The target is a K-box domain-containing protein from Saliceae.

Target sequence: MLDDGVHAMLVKEIAQKNCELRHMRGEDLQELTWEELQKLEKSVEGSLRRIVEEKGEKGIKEINALKTKGEQLVEENQRLKQQVMDLSAGQRRLLEPDKSSDSLVTNISSMSSADPRQDYDSSCAFLKLGLPFPD

Starting minibinder sequence: NKLLKLAAGGGSDTLDEIIIALENLLDRLRELKRAHKSGDSDKLKIAIENYTEAAEVFFAVIN

Modelled complex:
């Protein structure tokens, strides 16, 4: 003799789950009583609440990840600023010797030197508009 | 600098779609309950059709 109680309970549970699934899909709703509709409403409300809670939890995780990333960026910015300061101390002497070094874009980020290249007219006091000389 | 990192939540767009679909489904269900309580069979038929459409949208979103 099989355990008919367990079998009957499983069959009933499967039928209940199938019925719930059909009702959620909009099937057989004409047969429902008010109480059954209210039960379906509570089930949908519960599902909505869980999804809203999951979104909130995901948002909090994302906020924490952004905070960690922001801290990493601040640290990296500090390291880069220190590297630029260290390079500027040495670079100041390197930048003065030649013109072609000016093409290095990384030097601009330091704003390291104010070497005004005033090679045309060393006597700019006279000829700020240096047009007149055919050289 | 970028101390303030603006990150668009990529995964939250799917959850937003689910929430919107589920909210709409719940609204249609509440309308269905009212139609059922009213006893008006024409309203009940329309409410069932509207709920069924919302359910199709919801199940499409989660699949």
């Amino acid at each position: 003799m099989l355990d008919d109680g367990v079998h009957a309970m499983l069959v009933k549970e499967i039928a209940q789950k199938n019925c719930e699934l059909r009702h959620m899909r909009g099937e057989d709703l004409q047969e429902l009583t008010w109480e059954e509709l209210q039960k379906l409403e509570k089930s949908v409300e519960g599902s909505l609440r869980r999804i809203v809670e999951e979104k909130g939890e995901k948002g909090i995780k994302e906020i924490n990840a952004l905070k960690t990333k922001g801290e990493q960026l601040v640290e990296e910015n500090q390291r880069l600023k220190q590297q630029v300061m260290d390079l500027s101390a040495g670079q100041r002497r390197l930048l003065e010797p030649d013109k072609s070094s000016d093409s290095l874009v990384t030097n601009i980020s330091s704003m390291s030197s104010a070497d005004p290249r005033q090679d045309y007219d060393s006597s700019c006091a006279f000829l700020k508009l240096g047009l007149p000389f055919p050289d | 600098n970028k101390l303030l990192k603006l990150a668009a939540g990529g995964g939250s767009d799917t959850l937003d779609e689910i929430i919107i679909a589920l909210e709409n489904l719940l609204d249609r269900l509440r309308e269905l309950k009212r139609a059922h309580k009213s006893g008006d069979s024409d309203k009940l038929k329309i409410a069932i059709e509207n709920y069924t459409e919302a359910a199709e949208v919801f199940f499409a979103v989660i699949n």

All structures and binding effects described here are predicted by computation, not measured.

Design 1 introduces G9S and G11D into the starting binder, where G9 makes no lasting contact and G11 only grazes target K58. Predicted binding is essentially unchanged, and the starting design remains the incumbent. Neither new side chain engages the target any further, which may explain the indifference, although binder L3 and L4 now reach target I51 and R50.

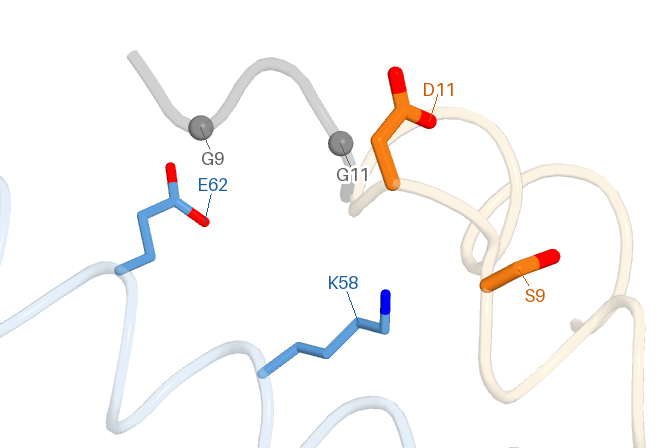
G11D and G9S near target K58 and E62, with old side chains in gray, new ones in orange and target residues in blue. Only one of the repeated predictions is pictured each time, with dashes for its possible hydrogen bonds; the text goes by what most predictions agree on, which may be fewer bonds.

Design 2 combines I19F in binder helix 2 with F59A in helix 3. I19 lies against target I51, V52 and K55, and F59 against target M24 and R25. The design is superior by the score and becomes the incumbent. F19 keeps its predecessor's contacts and adds target L48, whereas A59 loses touch with the target. Broader hydrophobic coverage at position 19 may offset that loss, but the two effects are not separated.

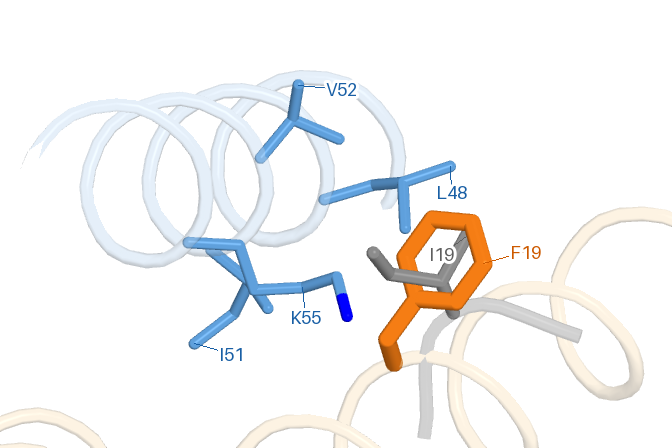
I19F beside target L48, I51, V52 and K55.

Design 3 carries D16W, L22F and F58M. Binder D16 forms a salt bridge with target K55, L22 rests on target S47 and L48, and F58 brushes target M24. The calculation strongly disfavors the combination, and it is discarded. No reliable complex is predicted. Loss of the charge pair and crowding at position 22 are both plausible causes.

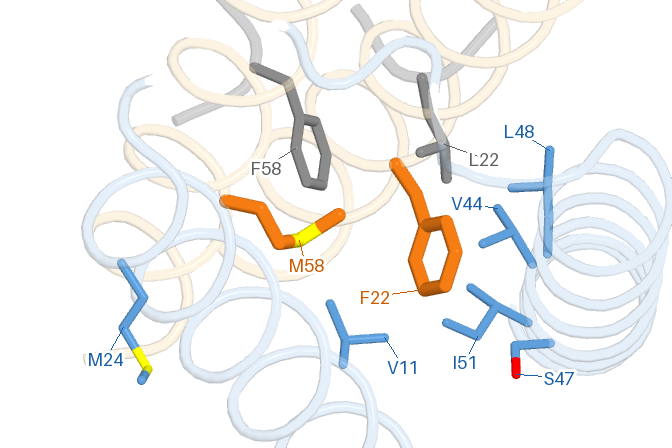
L22F and F58M with target M24, V44, S47, L48 and I51.

Design 4 pairs A7L, at a helix 1 position just within reach of target K58, with D16L, which replaces the partner of target K55. Predicted affinity is much lower, so the incumbent stays. The binder again has no dependable placement. This design and the previous one both remove D16, suggesting that its salt bridge matters, though neither tests it alone.

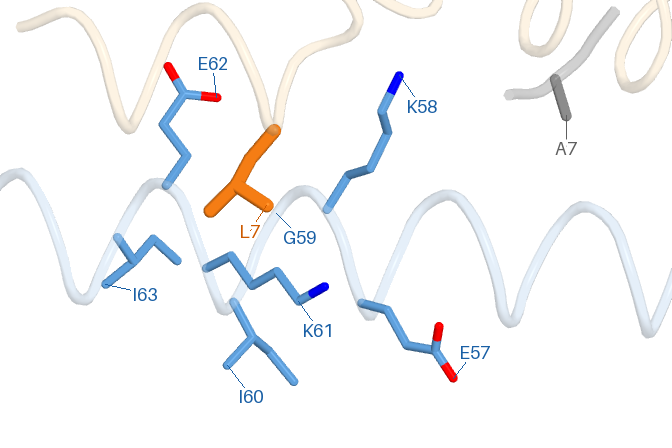
A7L laid onto the earlier design's pose, near target E57, K58, K61 and E62.

Design 5 makes the single mutation L15M in helix 2, where the leucine contacts target E54, K55 and K58. The predicted effect is negative, and leucine is retained. M15 keeps E54 and K55 but loses K58, the pose shifts, and binder L4 leaves target R50. In this background, branched leucine may sit more securely against the aliphatic stems of these charged residues than flexible methionine does.

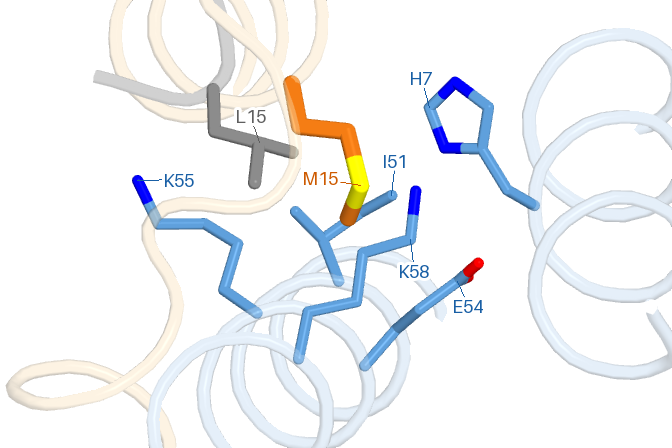
L15M among target I51, E54, K55 and K58.

Design 6 places L15F at the same site, against target E54, K55 and K58. It is inferior by the score and is not kept. The model cannot settle on a binding mode, perhaps because a rigid ring fits poorly in the space that leucine fills.

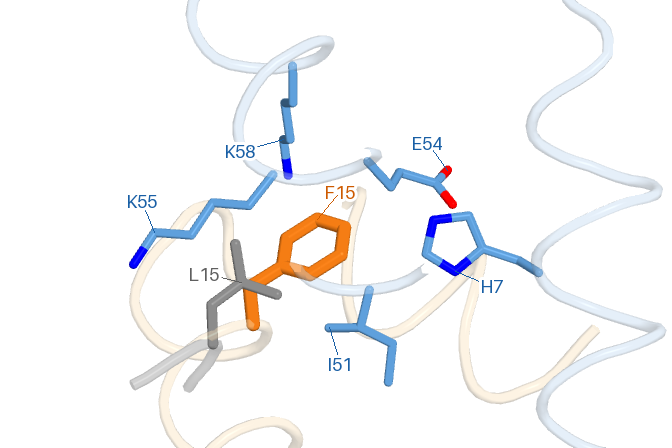
L15F among target I51, E54, K55 and K58.

Design 7 introduces L29A and L32R in helix 2. Binder L29 touches target L40 and E41, and binder L32 touches target L29 and L37. Predicted binding is improved, and both mutations are carried forward. A29 makes no persistent contact, while R32 lies along target L32 and L37. Binder L22, L25 and R30 also gain contacts with target I51, V44 and E41, respectively. The helix may seat more closely, with arginine offering a nonpolar stem and a polar tip near the target loop, but neither mutation can be credited alone.

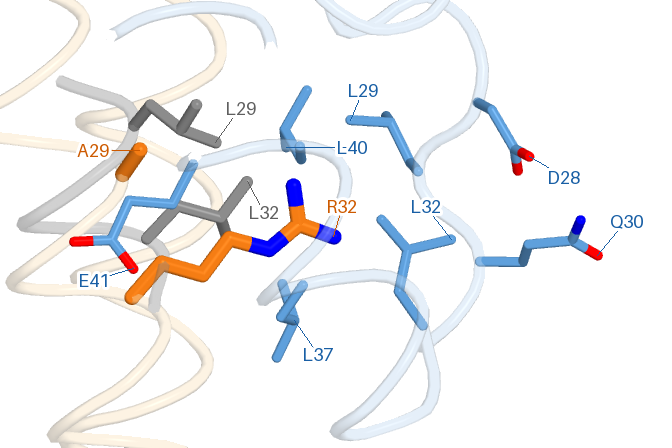
L32R and L29A with target L29, Q30, L32, L37, L40 and E41.

Design 8 contains H36F and L44H. Binder H36 hydrogen-bonds to the backbone of target L32 and contacts target W34 and L37, while L44 has no regular partner. The predicted effect is neutral, leaving the incumbent in place. F36 gives up the hydrogen bond but keeps W34 and L37, and H44 reaches target E31. Nonpolar contact may compensate for the missing bond.

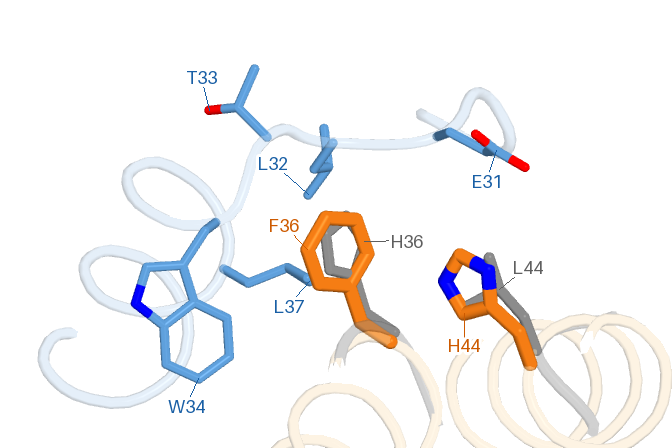
H36F and L44H beside target E31, L32, T33, W34 and L37.

Design 9 joins L15M to I20V. In the incumbent, L15 contacts target K55 and K58, and I20 stays off the interface. The design is far inferior by the score and is set aside. Its placement on the target is uncertain. Methionine was already disfavored alone, and valine's low helix propensity could add to the cost.

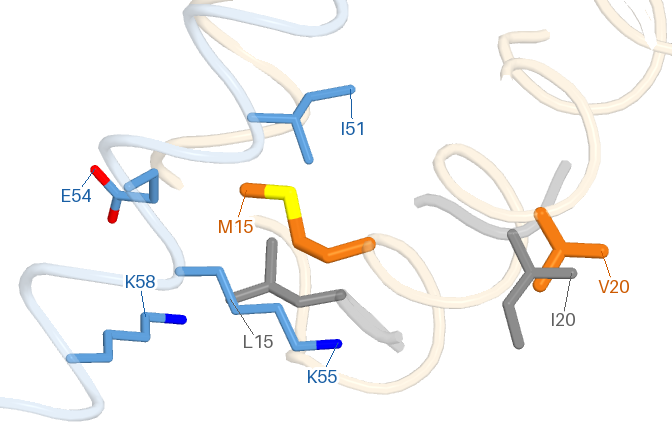
L15M and I20V with target I51, E54, K55 and K58.

Design 10 comprises L26F, K33N and L44K. Binder L26 lies on target V44 and E45, K33 spans target W34, L37 and Q38 and forms a salt bridge with E41, and L44 has no stable contact. Predicted binding is greatly reduced, and none of the mutations is adopted. No trustworthy pose emerges. Asparagine has neither the reach nor the charge of lysine, and F26 may crowd the interface, but the individual costs are unknown.

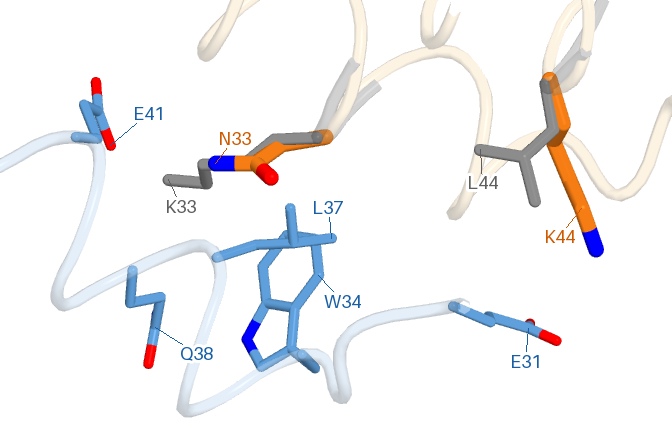
K33N and L44K laid onto the earlier design's pose, near target E31, W34, L37, Q38 and E41.

Design 11 brings together F19I, H36F and F58Y. Binder F19 contacts target L48, V52 and K55, H36 meets target W34, L37 and the L32 backbone, and F58 has no consistent contact. The calculation favors this design, which becomes the incumbent. The restored I19 lies on target I51, V52 and K55, and binder E23 regains target L48. F36 covers target T33, W34 and L37 without the hydrogen bond, and Y58 remains off the interface. Better nonpolar fit at both ends of helix 2 is a possible explanation, although H36F brought no net gain when paired with L44H.

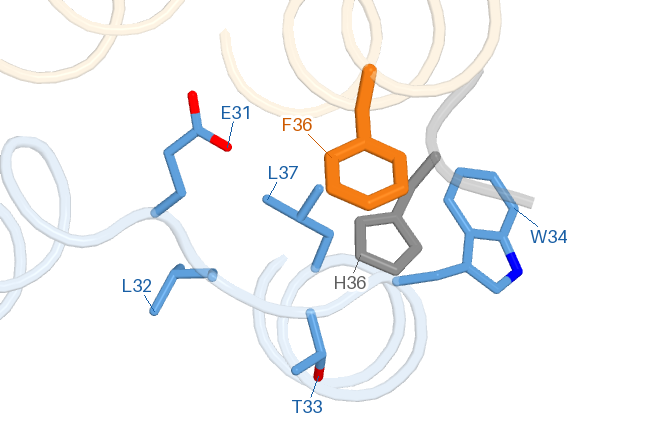
H36F beside target L32, T33, W34 and L37.

Design 12 applies L44F and A59M to two helix 3 residues that lack persistent target contacts. The predicted effect is strongly negative, and the incumbent stands. The complex cannot be modelled with confidence, and the earlier contacts do not explain why.

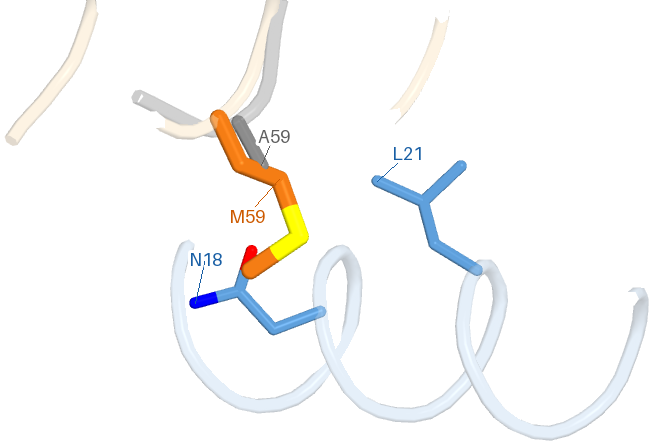
A59M laid onto the earlier design's pose, near target N18 and L21.

Design 13 tests L22S and E56L. Binder L22 rests on target S47 and L48, whereas E56 does not engage the target. Predicted affinity falls sharply, so both mutations are dropped. S22 keeps only L48, L56 finds no partner, and binder L3 also loses target S47. A small polar residue probably underfills this largely hydrophobic site, though E56L may contribute.

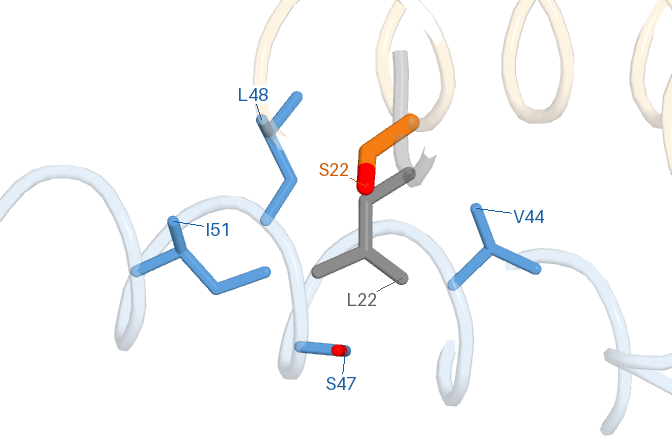
L22S facing target V44, S47, L48 and I51.

Design 14 makes only A59F, returning the starting residue to a position where alanine has no lasting contact. Predicted affinity is higher, and this design becomes the incumbent. F59 again lies against target M24 and R25. Binder L15 and I19 add target E54 and L48, and R32 gains a hydrogen bond to the backbone of target L29, while contacts from binder L3 and G10 disappear. The ring probably anchors helix 3 on the methionine and the arginine stem, which suggests that design 2 advanced despite F59A.

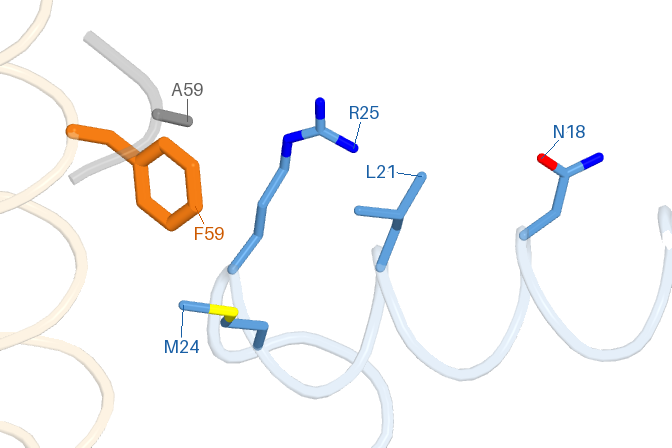
A59F near target N18, L21, M24 and R25.

Design 15 couples S12D with L15M. Binder S12 skims target K58, and L15 contacts target E54 and K55. The calculation shows no clear preference, and the incumbent is kept. M15 retains both contacts and adds target I51, while D12 sits near the like-charged target E62. Added contact and repulsion may cancel, or methionine may simply be better tolerated in this background.

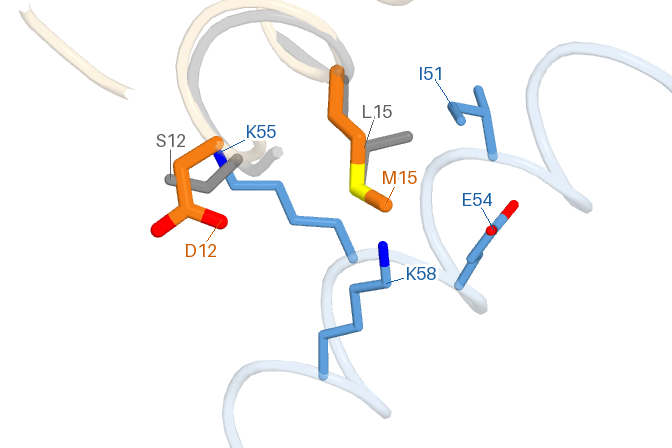
L15M and S12D with target I51, E54, K55 and K58.

Design 16 introduces E23M and R32K. Binder E23 touches target L48, and R32 lies on target L37 while hydrogen-bonding to the backbone of target L29 and Q30. It is heavily disfavored by the calculation and goes no further. M23 keeps L48 and K32 keeps L37, but both hydrogen bonds vanish, and binder Y51 loses target G26 and L29. Lysine probably cannot hold the loop as arginine's branched guanidinium group does, although an effect of E23M is not excluded.

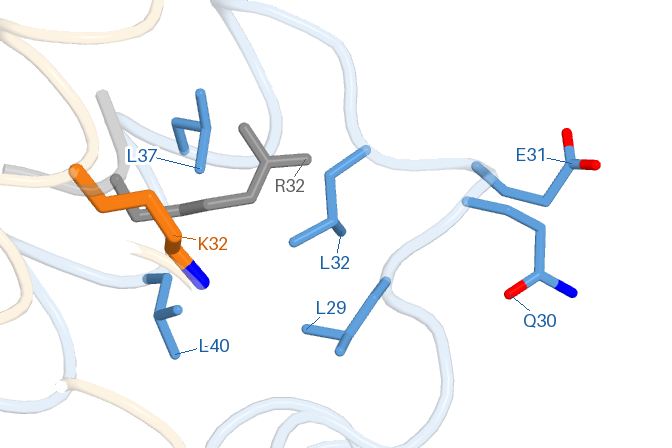
R32K beside target L29, Q30, L32 and L37.

Design 17 combines D16E and R30L. Binder D16 pairs with target K55, and R30 forms salt bridges with target E41 and E45. Predicted binding is much reduced, and the incumbent is retained. No well-defined complex results. Since E16 preserves its charge, leaving two target glutamates without their arginine is the likelier cause, though the longer acid may also fit poorly.

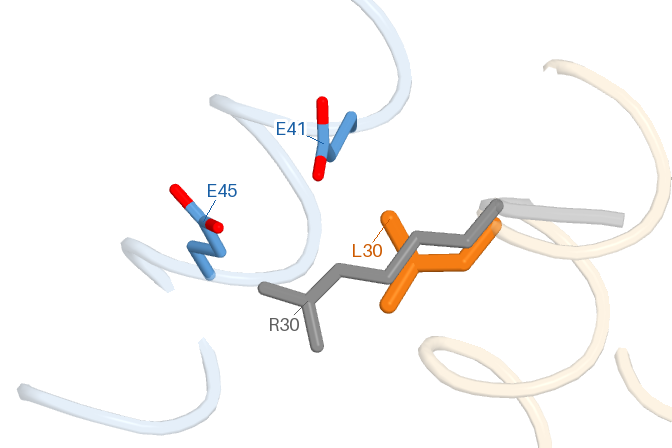
R30L laid onto the earlier design's pose, facing target E41 and E45.

The best overall is design 14, which is far superior to the start by the score and has a confidently predicted interface. Its net mutations are L29A, L32R, H36F and F58Y.

Final sequence: NKLLKLAAGGGSDTLDEIIIALENLLDRARERKRAFKSGDSDKLKIAIENYTEAAEVYFAVIN

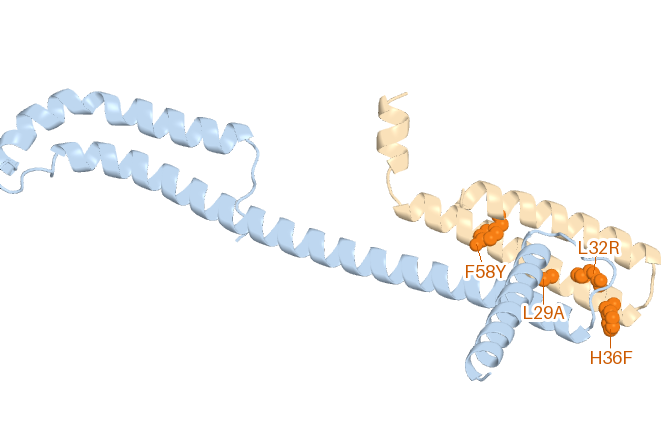
The final complex, with the target in pale blue, the binder in pale orange and the side chains that differ from the start as orange spheres.

The predictions favor a binder whose helix 2 lays medium-sized aliphatic residues (L15, I18, I19, L22, L25 and L26) along the target helix from V44 to K55. Complementary charges flank this strip, with binder D16 opposite target K55, R30 opposite E41 and E45, and K33 opposite E41. Toward the target loop, the favored design has alanine at 29, an arginine at 32 bonding to the backbone of target L29 and Q30, and a phenylalanine at 36 against target W34 and L37. In helix 3, Y51 and T52 hydrogen-bond to the backbone of target M24 and G26, and F59 covers target M24 and R25.

Single mutations support phenylalanine over alanine at 59 and leucine over phenylalanine at 15, where methionine also offers no predicted advantage. Evidence from combined mutations is less direct, but it argues against removing the salt bridges, putting rings at 22 or 26, shrinking L22 to serine, or replacing R32 with lysine.